# Tuning a minibinder against an SRPBCC family protein

The starting design is a 63-residue minibinder with three helices, set against an SRPBCC family protein from Actinomycetes. Every structure and binding effect described here is computed rather than measured.

Target sequence: MAETDIAYCVTRMGQAAVDWRTLVVAGSGTCPASAAELWAVWCDLERWPAWSPIHRSVAVVDASSLSVGGSFEQELGLGFPVGVQHERATFDEFEPNVRASWSGNKNGVRSCHVWRFEPMPGGGTRVHNVEVFVGTTIGLVKPLVGKRWNRLFQGSVDGLIAAAAAAAEVGPHER

Starting binder: GMSMEEIMAYADEEMPAAIAKAEELDDDDDDDDDDDDAAIYLALLSPEQLAVLFIFIYLLQNN

The predicted pose of the binder on its target:
């Protein structure tokens, strides 16, 4: 499940424990696509708006942005009361076919976001999309946003899986 | 009014129970969702708690 990703984020943020100022948002799903097939779609960051219901735009400066320490700009539609957010993300982890993560600190809210692609023993892949937010404002608004943000994160997983399936249909002669 | 330090202390003391209650009540209804969840949460708050919530929303939207 997302438990290991939550623990990673909590540790990364120096958080002693999850408390009322913490919001965890997660989506997950399985599909027959390989981790490499999912990653090939996922790592084309500027196309995220084509399948992610959260993203209005993503801008990548150059090829060095696709590595640890690389950065990208994202424009997110998160709904009331947060609205449209413009954020620069810097990769803390960037491991092709496996995982990527980044963290942020804006307006007193700290965040840690993980995507992870987990091959399943019988074939196919489990996709995880998890973000942990910590801050007084997050604690206060999470009853207003939590359910919607969980749906958006699940929608991003579902969108990626559908995009990977569509890409496979174009390429291979026998699928 | 209250200083930001006093507002933060108030939030730490007075808001967690209402937030936990809202999350408990939110648990099982899939019908429609976000507007109903917002109404439930806001209905649990005293005028003072509402004021604190909207101070932080204002700060969020203006920073």

The binder gathers around a helical stretch of the target that presents Leu140, Pro143 and Leu144. Helix 1 also reaches target Trp20, and helix 3 meets the target loop at Pro81 and Val82. Aspartates in helix 2 and the loop before it pair with target Lys147, Arg148 and Arg151. This design is the first baseline, meaning the best design so far, on which each mutant is built.

## Pro16Val + Leu60Tyr

Binder Pro16, in helix 1, rests on target Trp20, while Leu60, in helix 3, touches target Val82 and Thr137. With these mutations, the predicted association deteriorates sharply. No reliable pose emerges, so contacts cannot show which change is responsible.

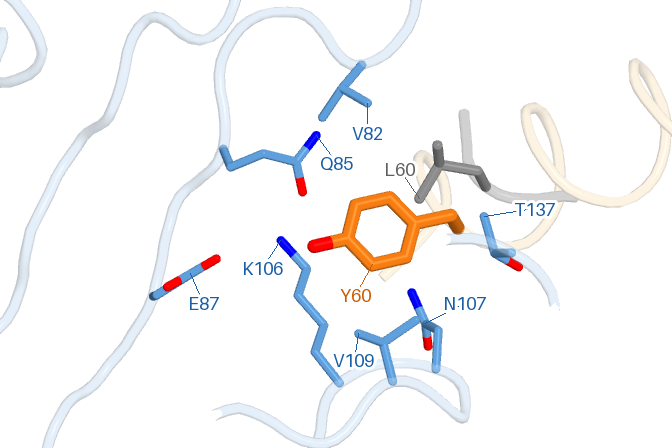
Leu60Tyr beside target Val82, Asn107 and Thr137, with the old side chain gray, the new one orange and target residues blue. Each close-up shows one of several predicted models, with close polar atoms joined by dashes; only those that persist from model to model count as bonds in the text.

## Pro16Ala + Asp34Glu + Tyr41Glu + Leu60His

Binder Pro16 and Leu60 change alongside two helix 2 residues. Asp34 pairs with target Arg148 and Arg151, and Tyr41 hydrogen-bonds to the backbone of target Leu140 while covering Pro143 and Leu144. This mutant shows a large loss in predicted affinity and cannot be placed with confidence. Putting a charge against the nonpolar patch under Tyr41 is one plausible cost.

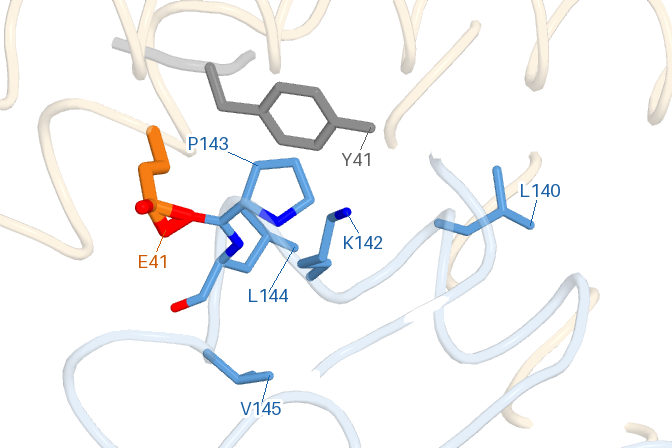
Tyr41Glu beside target Leu140, Pro143 and Leu144.

## Ala11Leu + Glu23Tyr + Ala38Leu + Phe56Ile

Both binder alanines only graze the target. Glu23 forms a salt bridge with target Lys142, and Phe56 covers target Thr136, Thr137 and Leu140. Computed affinity falls far below the baseline. Without a dependable pose, the cause remains open.

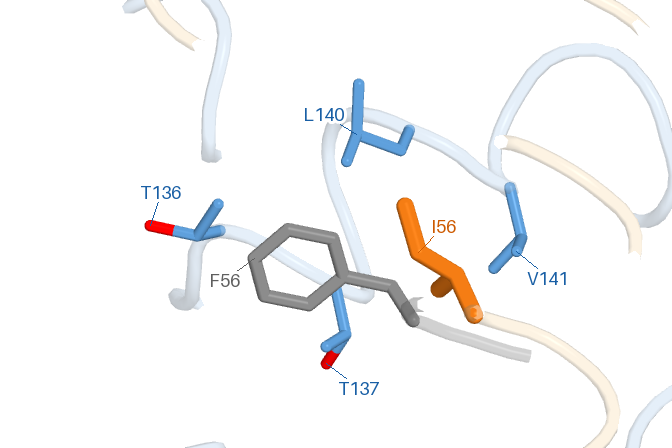
Phe56Ile beside target Thr136, Thr137, Leu140 and Val141.

## Asp12Glu + Ile19Val + Asp37Ala + Leu60Phe

Binder Asp12 skims target Trp20 and Arg21, and Ile19 touches target Trp20, Lys142 and Pro143. Asp37 pairs with target Lys147, while Leu60 meets target Val82 and Thr137. Together, the mutations have essentially no effect on predicted binding, and the baseline stays.

Glu12 gains a hydrogen bond to target Thr136, and Phe60 reaches target Gln85, Asn107 and Val109. However, Val19 leaves target Trp20 and Ala37 gives up the salt bridge, so gains and losses may cancel.

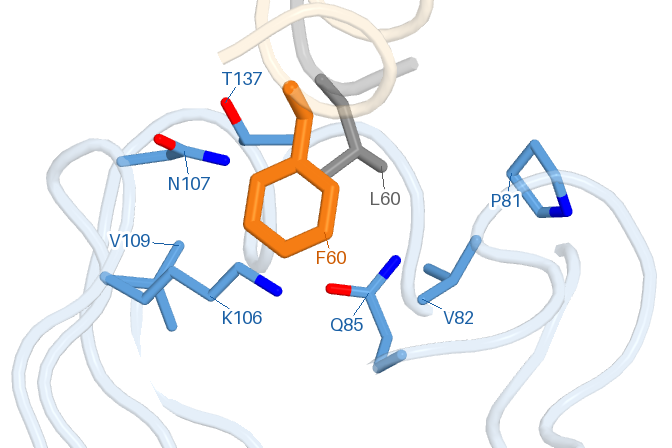
Leu60Phe among target Val82, Gln85, Asn107, Val109 and Thr137.

## Asp29Glu + Leu42Phe

Asp29, in the binder's loop, makes a backbone hydrogen bond to target Lys147, while Leu42, in helix 2, has no lasting target contact. With this pair, the modelled association improves, and both mutations enter the baseline.

Phe42 now lies against target Leu144, whereas Glu29 loses its contact. The larger ring probably helps by extending the hydrophobic interface, although neither mutation is tested alone.

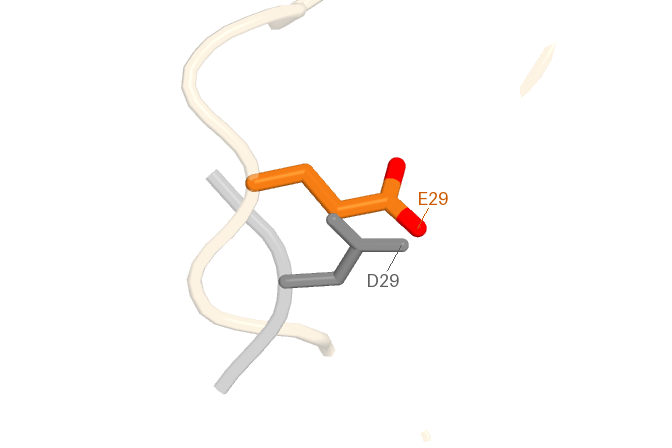
Asp29Glu, with no target residue near enough to be drawn.

## Met8Phe + Asp12Glu + Asp26Ile + Phe56Ile

In the new baseline, binder Met8 touches target Thr136, and Asp12 and Asp26 form salt bridges with target Arg21 and Lys147, respectively. Phe56 still covers target Thr136, Thr137 and Leu140. The result is a gain in predicted affinity, and all four mutations are carried forward.

Phe8 spans both target threonines, while Ile56 keeps target Thr137 and Leu140. Glu12 leans on target Trp20 and hydrogen-bonds to Thr136, and Ile26 settles on target Pro143. Binder Ala11 also reaches target Leu140, and Leu60 shifts to target Val141. Better nonpolar packing may outweigh the lost salt bridges, but the credit belongs to the group.

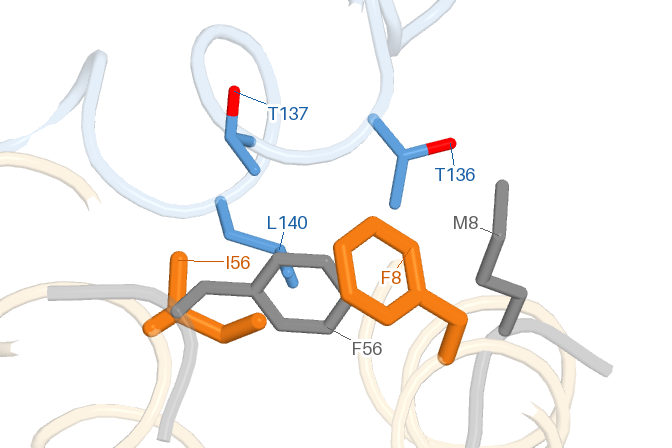
Phe56Ile and Met8Phe beside target Thr136, Thr137 and Leu140.

## Ile19Val + Glu23Asn

In helix 1, Ile19 touches target Trp20, Leu140 and Pro143, and Glu23 pairs with target Lys142. Computed affinity is on par with the baseline, which is retained. Val19 loses target Trp20 and Asn23 loses the salt bridge, while binder Leu60 regains target Thr137. Neither lost contact appears essential.

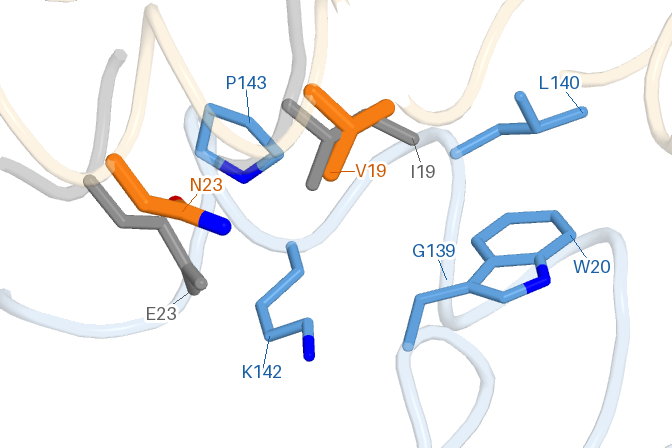
Ile19Val and Glu23Asn near target Trp20, Leu140, Lys142 and Pro143.

## Asp28Ile + Asp31Leu + Asp37Leu + Leu60Arg

Binder Asp28 brushes target Lys147, Asp37 forms a salt bridge with it, and Asp31 has no stable target partner. Leu60 rests on target Val141. These mutations severely impair predicted binding, leaving no trustworthy pose. Removing three acids and adding an arginine may weaken attraction to the target's basic patch.

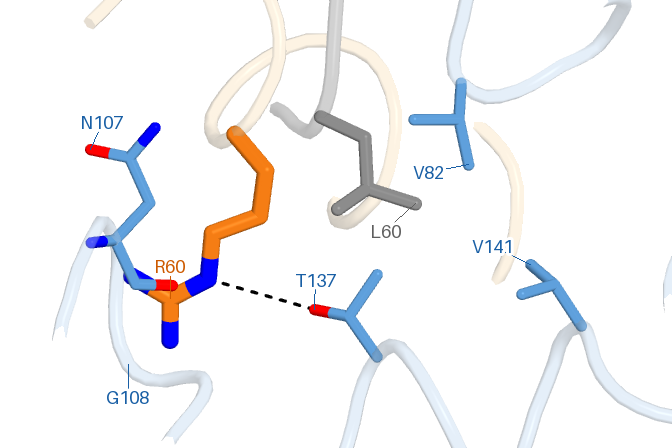
Leu60Arg near target Val82, Asn107, Thr137 and Val141.

## Ile26Asp + Tyr41Phe

Binder Ile26 sits on target Pro143. Tyr41 covers target Leu140, Pro143 and Leu144 and hydrogen-bonds to the Leu140 backbone. With these changes, the modelled association deteriorates greatly.

Asp26 recovers its salt bridge to target Lys147 but leaves Pro143. Phe41, lacking the hydroxyl, loses both the hydrogen bond and the packing at target Leu140. That anchor probably matters, though the reversal at position 26 may share the cost.

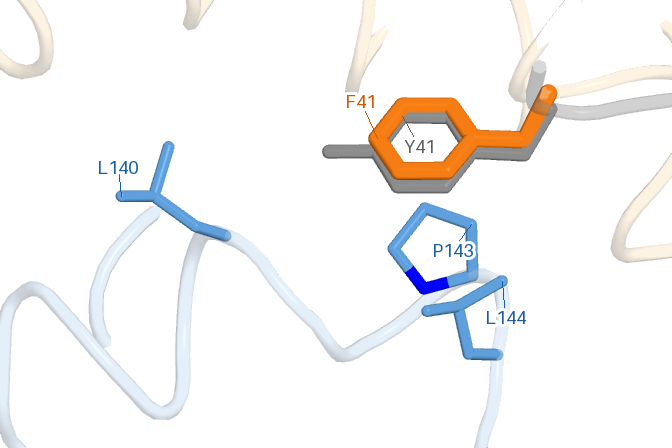
Tyr41Phe beside target Leu140, Pro143 and Leu144.

## Ile19Leu + Ile26Tyr + Asp28Asn + Tyr41Ile

Binder Ile19, Ile26 and Tyr41 all contact target Pro143, while Asp28 lies at the fringe near target Lys147. The mutant shows a large loss in computed affinity, and its placement is uncertain. Reshaping three side chains around one proline, while removing the tyrosine hydroxyl, may spoil the fit.

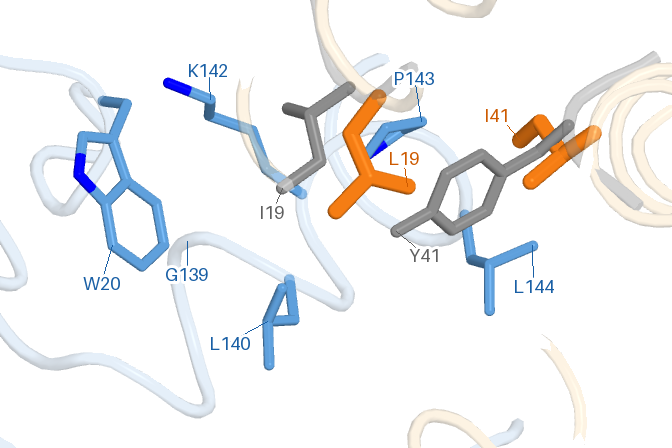
Ile19Leu and Tyr41Ile near target Trp20, Leu140, Pro143 and Leu144.

## Phe8Arg + Glu23Asp + Tyr41Phe + Phe54Tyr

Binder Phe8 covers target Thr136 and Thr137, Glu23 pairs with target Lys142, Tyr41 bonds to target Leu140, and Phe54 grazes target Phe80. Predicted affinity drops far below the baseline.

Arg8 makes only glancing contacts, Asp23 and Tyr54 make no persistent ones, and Phe41 again lets go of target Leu140. The missing hydroxyl is a recurring suspect, perhaps compounded by poorer packing at position 8.

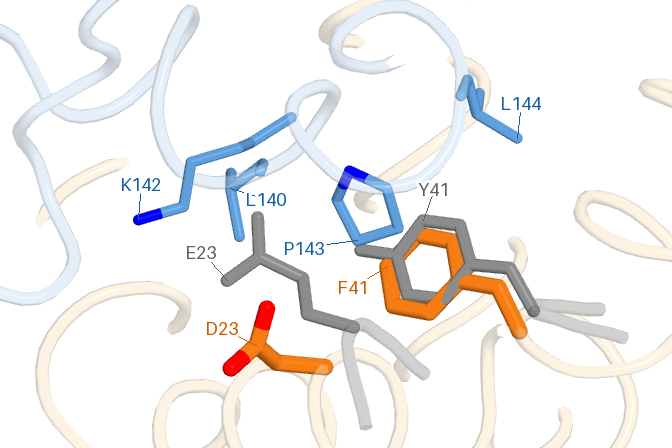
Tyr41Phe and Glu23Asp near target Leu140, Lys142, Pro143 and Leu144.

## Ile19Leu + Glu23Trp

Binder Ile19 fits among target Trp20, Leu140 and Pro143, a helical turn from the salt bridge between Glu23 and target Lys142. When introduced together, the mutations impair predicted binding.

Leu19 trades target Leu140 for Gly139, and Trp23 lies across target Lys142, Pro143 and Gly146 without a charge pair. Binder Ala11 also loses target Leu140. Since Asn23 was tolerated, poorer coverage of that leucine is a likelier cause than the missing salt bridge.

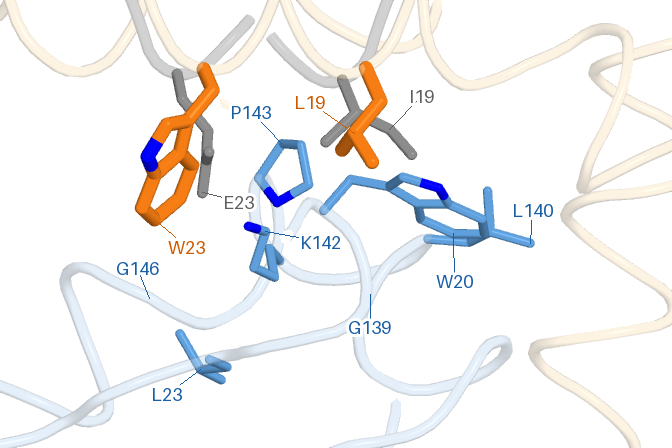
Ile19Leu and Glu23Trp near target Trp20, Gly139, Leu140, Lys142, Pro143 and Gly146.

## Pro16Asp + Ala22Ser + Asp27Asn + Phe42Ile

Binder Pro16, Ala22 and Phe42 touch target Trp20, Pro143 and Leu144, respectively, and Asp27 makes a backbone hydrogen bond to target Lys147. With these mutations, the predicted association weakens sharply.

Asn27 and Ile42 disengage, and binder Ile19 loses target Pro143. Asp16 and Ser22 keep their partners but put polar groups against nonpolar rings. Both the lost contacts and the cost of shedding water from those groups could contribute.

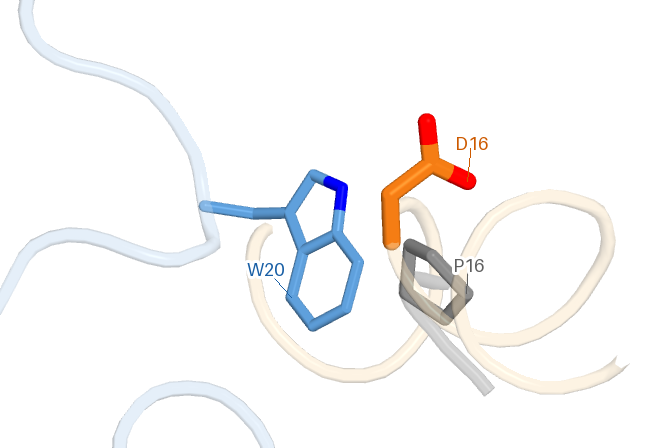
Pro16Asp beside target Trp20.

## Glu12Val + Tyr41Leu

Both binder residues combine packing with a hydrogen bond, Glu12 to target Thr136 and Tyr41 to the backbone of target Leu140. The outcome is a large loss in modelled affinity.

Val12 keeps target Trp20, and Leu41 keeps target Pro143 and Leu144, but neither side chain can hydrogen-bond. Binder Ile19 and Phe42 also lose target Trp20 and Leu144, respectively. Hydrophobic contact alone seems insufficient at one or both mutated positions.

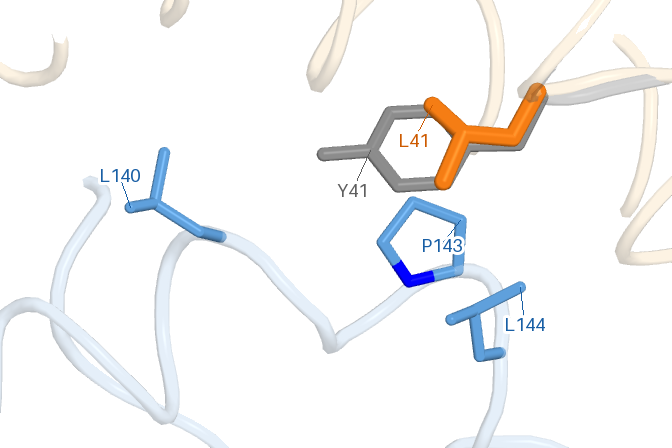
Tyr41Leu beside target Leu140, Pro143 and Leu144.

## Ala22Met + Leu53Met

Ala22, in helix 1, meets target Pro143, and Leu53, in helix 3, meets target Leu140. Computed affinity declines relative to the baseline. Both methionines keep those partners, but binder Ile19 loses target Pro143 and Asp34 loses its bridge to target Arg148. The longer side chains may nudge other contacts apart.

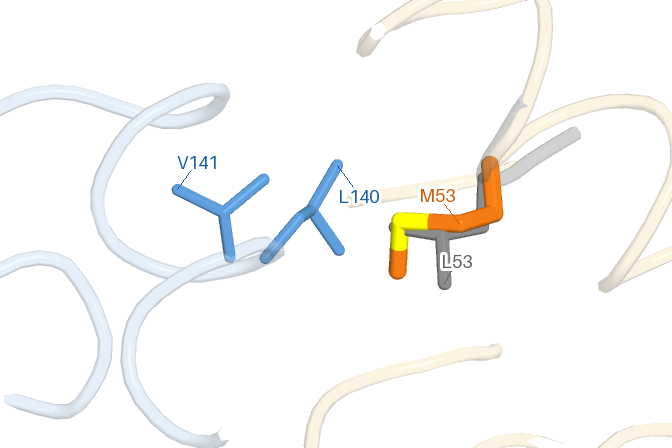
Leu53Met beside target Leu140 and Val141.

## Glu12Gln + Ile19Tyr + Tyr41Ala + Asn63Thr

Binder Glu12 and Ile19 share target Trp20, Tyr41 anchors on target Leu140, and the terminal Asn63 touches target Asn107. This combination greatly impairs predicted binding and yields no reliable pose. Alanine removes both ring and hydroxyl at position 41, and tyrosine may crowd position 19, but no contacts are available to confirm either effect.

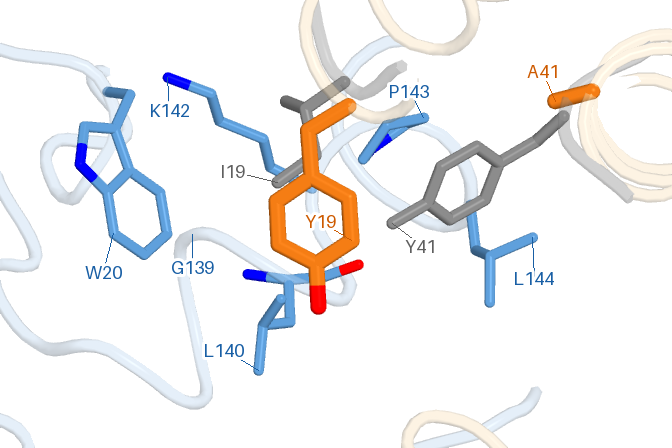
Ile19Tyr and Tyr41Ala, overlaid on the baseline's pose, near target Trp20, Leu140, Pro143 and Leu144.

## Glu12Asp + Asp27Glu + Leu60Tyr + Gln61Arg

Binder Glu12, Asp27 and Gln61 hydrogen-bond to target Thr136, Lys147 and Pro81, respectively, while Leu60 touches target Val141. With these mutations, the predicted association holds about level, and the baseline is kept.

Asp12 and Arg61 preserve their hydrogen bonds, and Tyr60 reaches target Gln85, Lys106, Asn107, Val109 and Thr137. Glu27 disengages and binder Phe8 loses target Thr137, possibly offsetting the gains. Tolerance of Tyr60 here points toward Pro16Val as the problem in the first mutant, although the backgrounds differ.

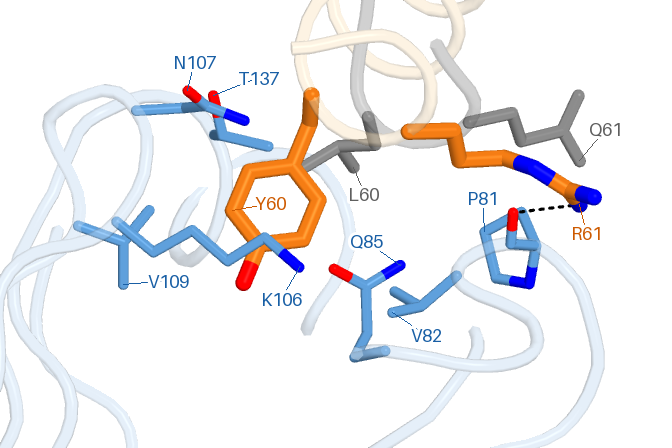
Leu60Tyr and Gln61Arg near target Pro81, Val82, Gln85, Asn107 and Thr137.

## The final design and what the target favors

The best design carries Met8Phe + Asp12Glu + Asp26Ile + Asp29Glu + Leu42Phe + Phe56Ile. It is predicted to bind better than the start, with a confidently modelled interface.

Final binder: GMSMEEIFAYAEEEMPAAIAKAEELIDDEDDDDDDDDAAIYFALLSPEQLAVLFIIIYLLQNN

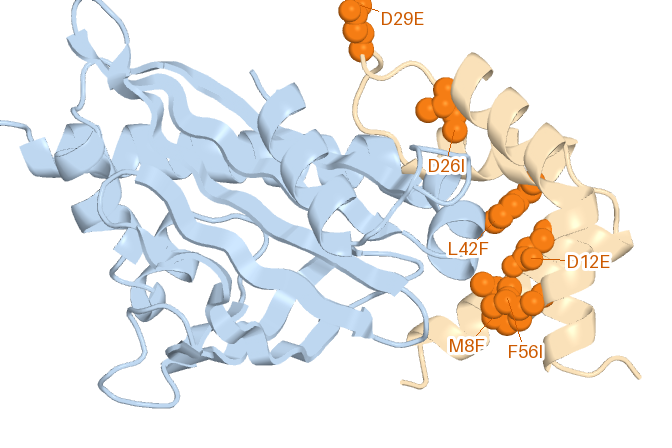
The final complex, with the target pale blue, the binder pale orange and side chains that differ from the start as orange spheres.

The predictions favor close nonpolar coverage of target Leu140, Pro143 and Leu144, centered on binder Tyr41 and its hydrogen bond to the target backbone. Every mutant replacing Tyr41, or Pro16 against target Trp20, fares far worse, although neither is changed alone.

Around that center, the favored binder has phenylalanines at 8 and 42, isoleucines at 26 and 56, isoleucine or valine at 19, a small alanine at 22 and leucine at 53. An acid at 12 hydrogen-bonds to target Thr136, and aspartates face the target's basic patch. These preferences are all inferred from combined mutations.

Some salt bridges appear dispensable, and position 60 accepts aromatic rings without a net gain in the combinations tried. The predictions argue against bulkier residues at 19 and 22, polar substitutions at the nonpolar contacts, and stripping several acids from the surface near target Lys147.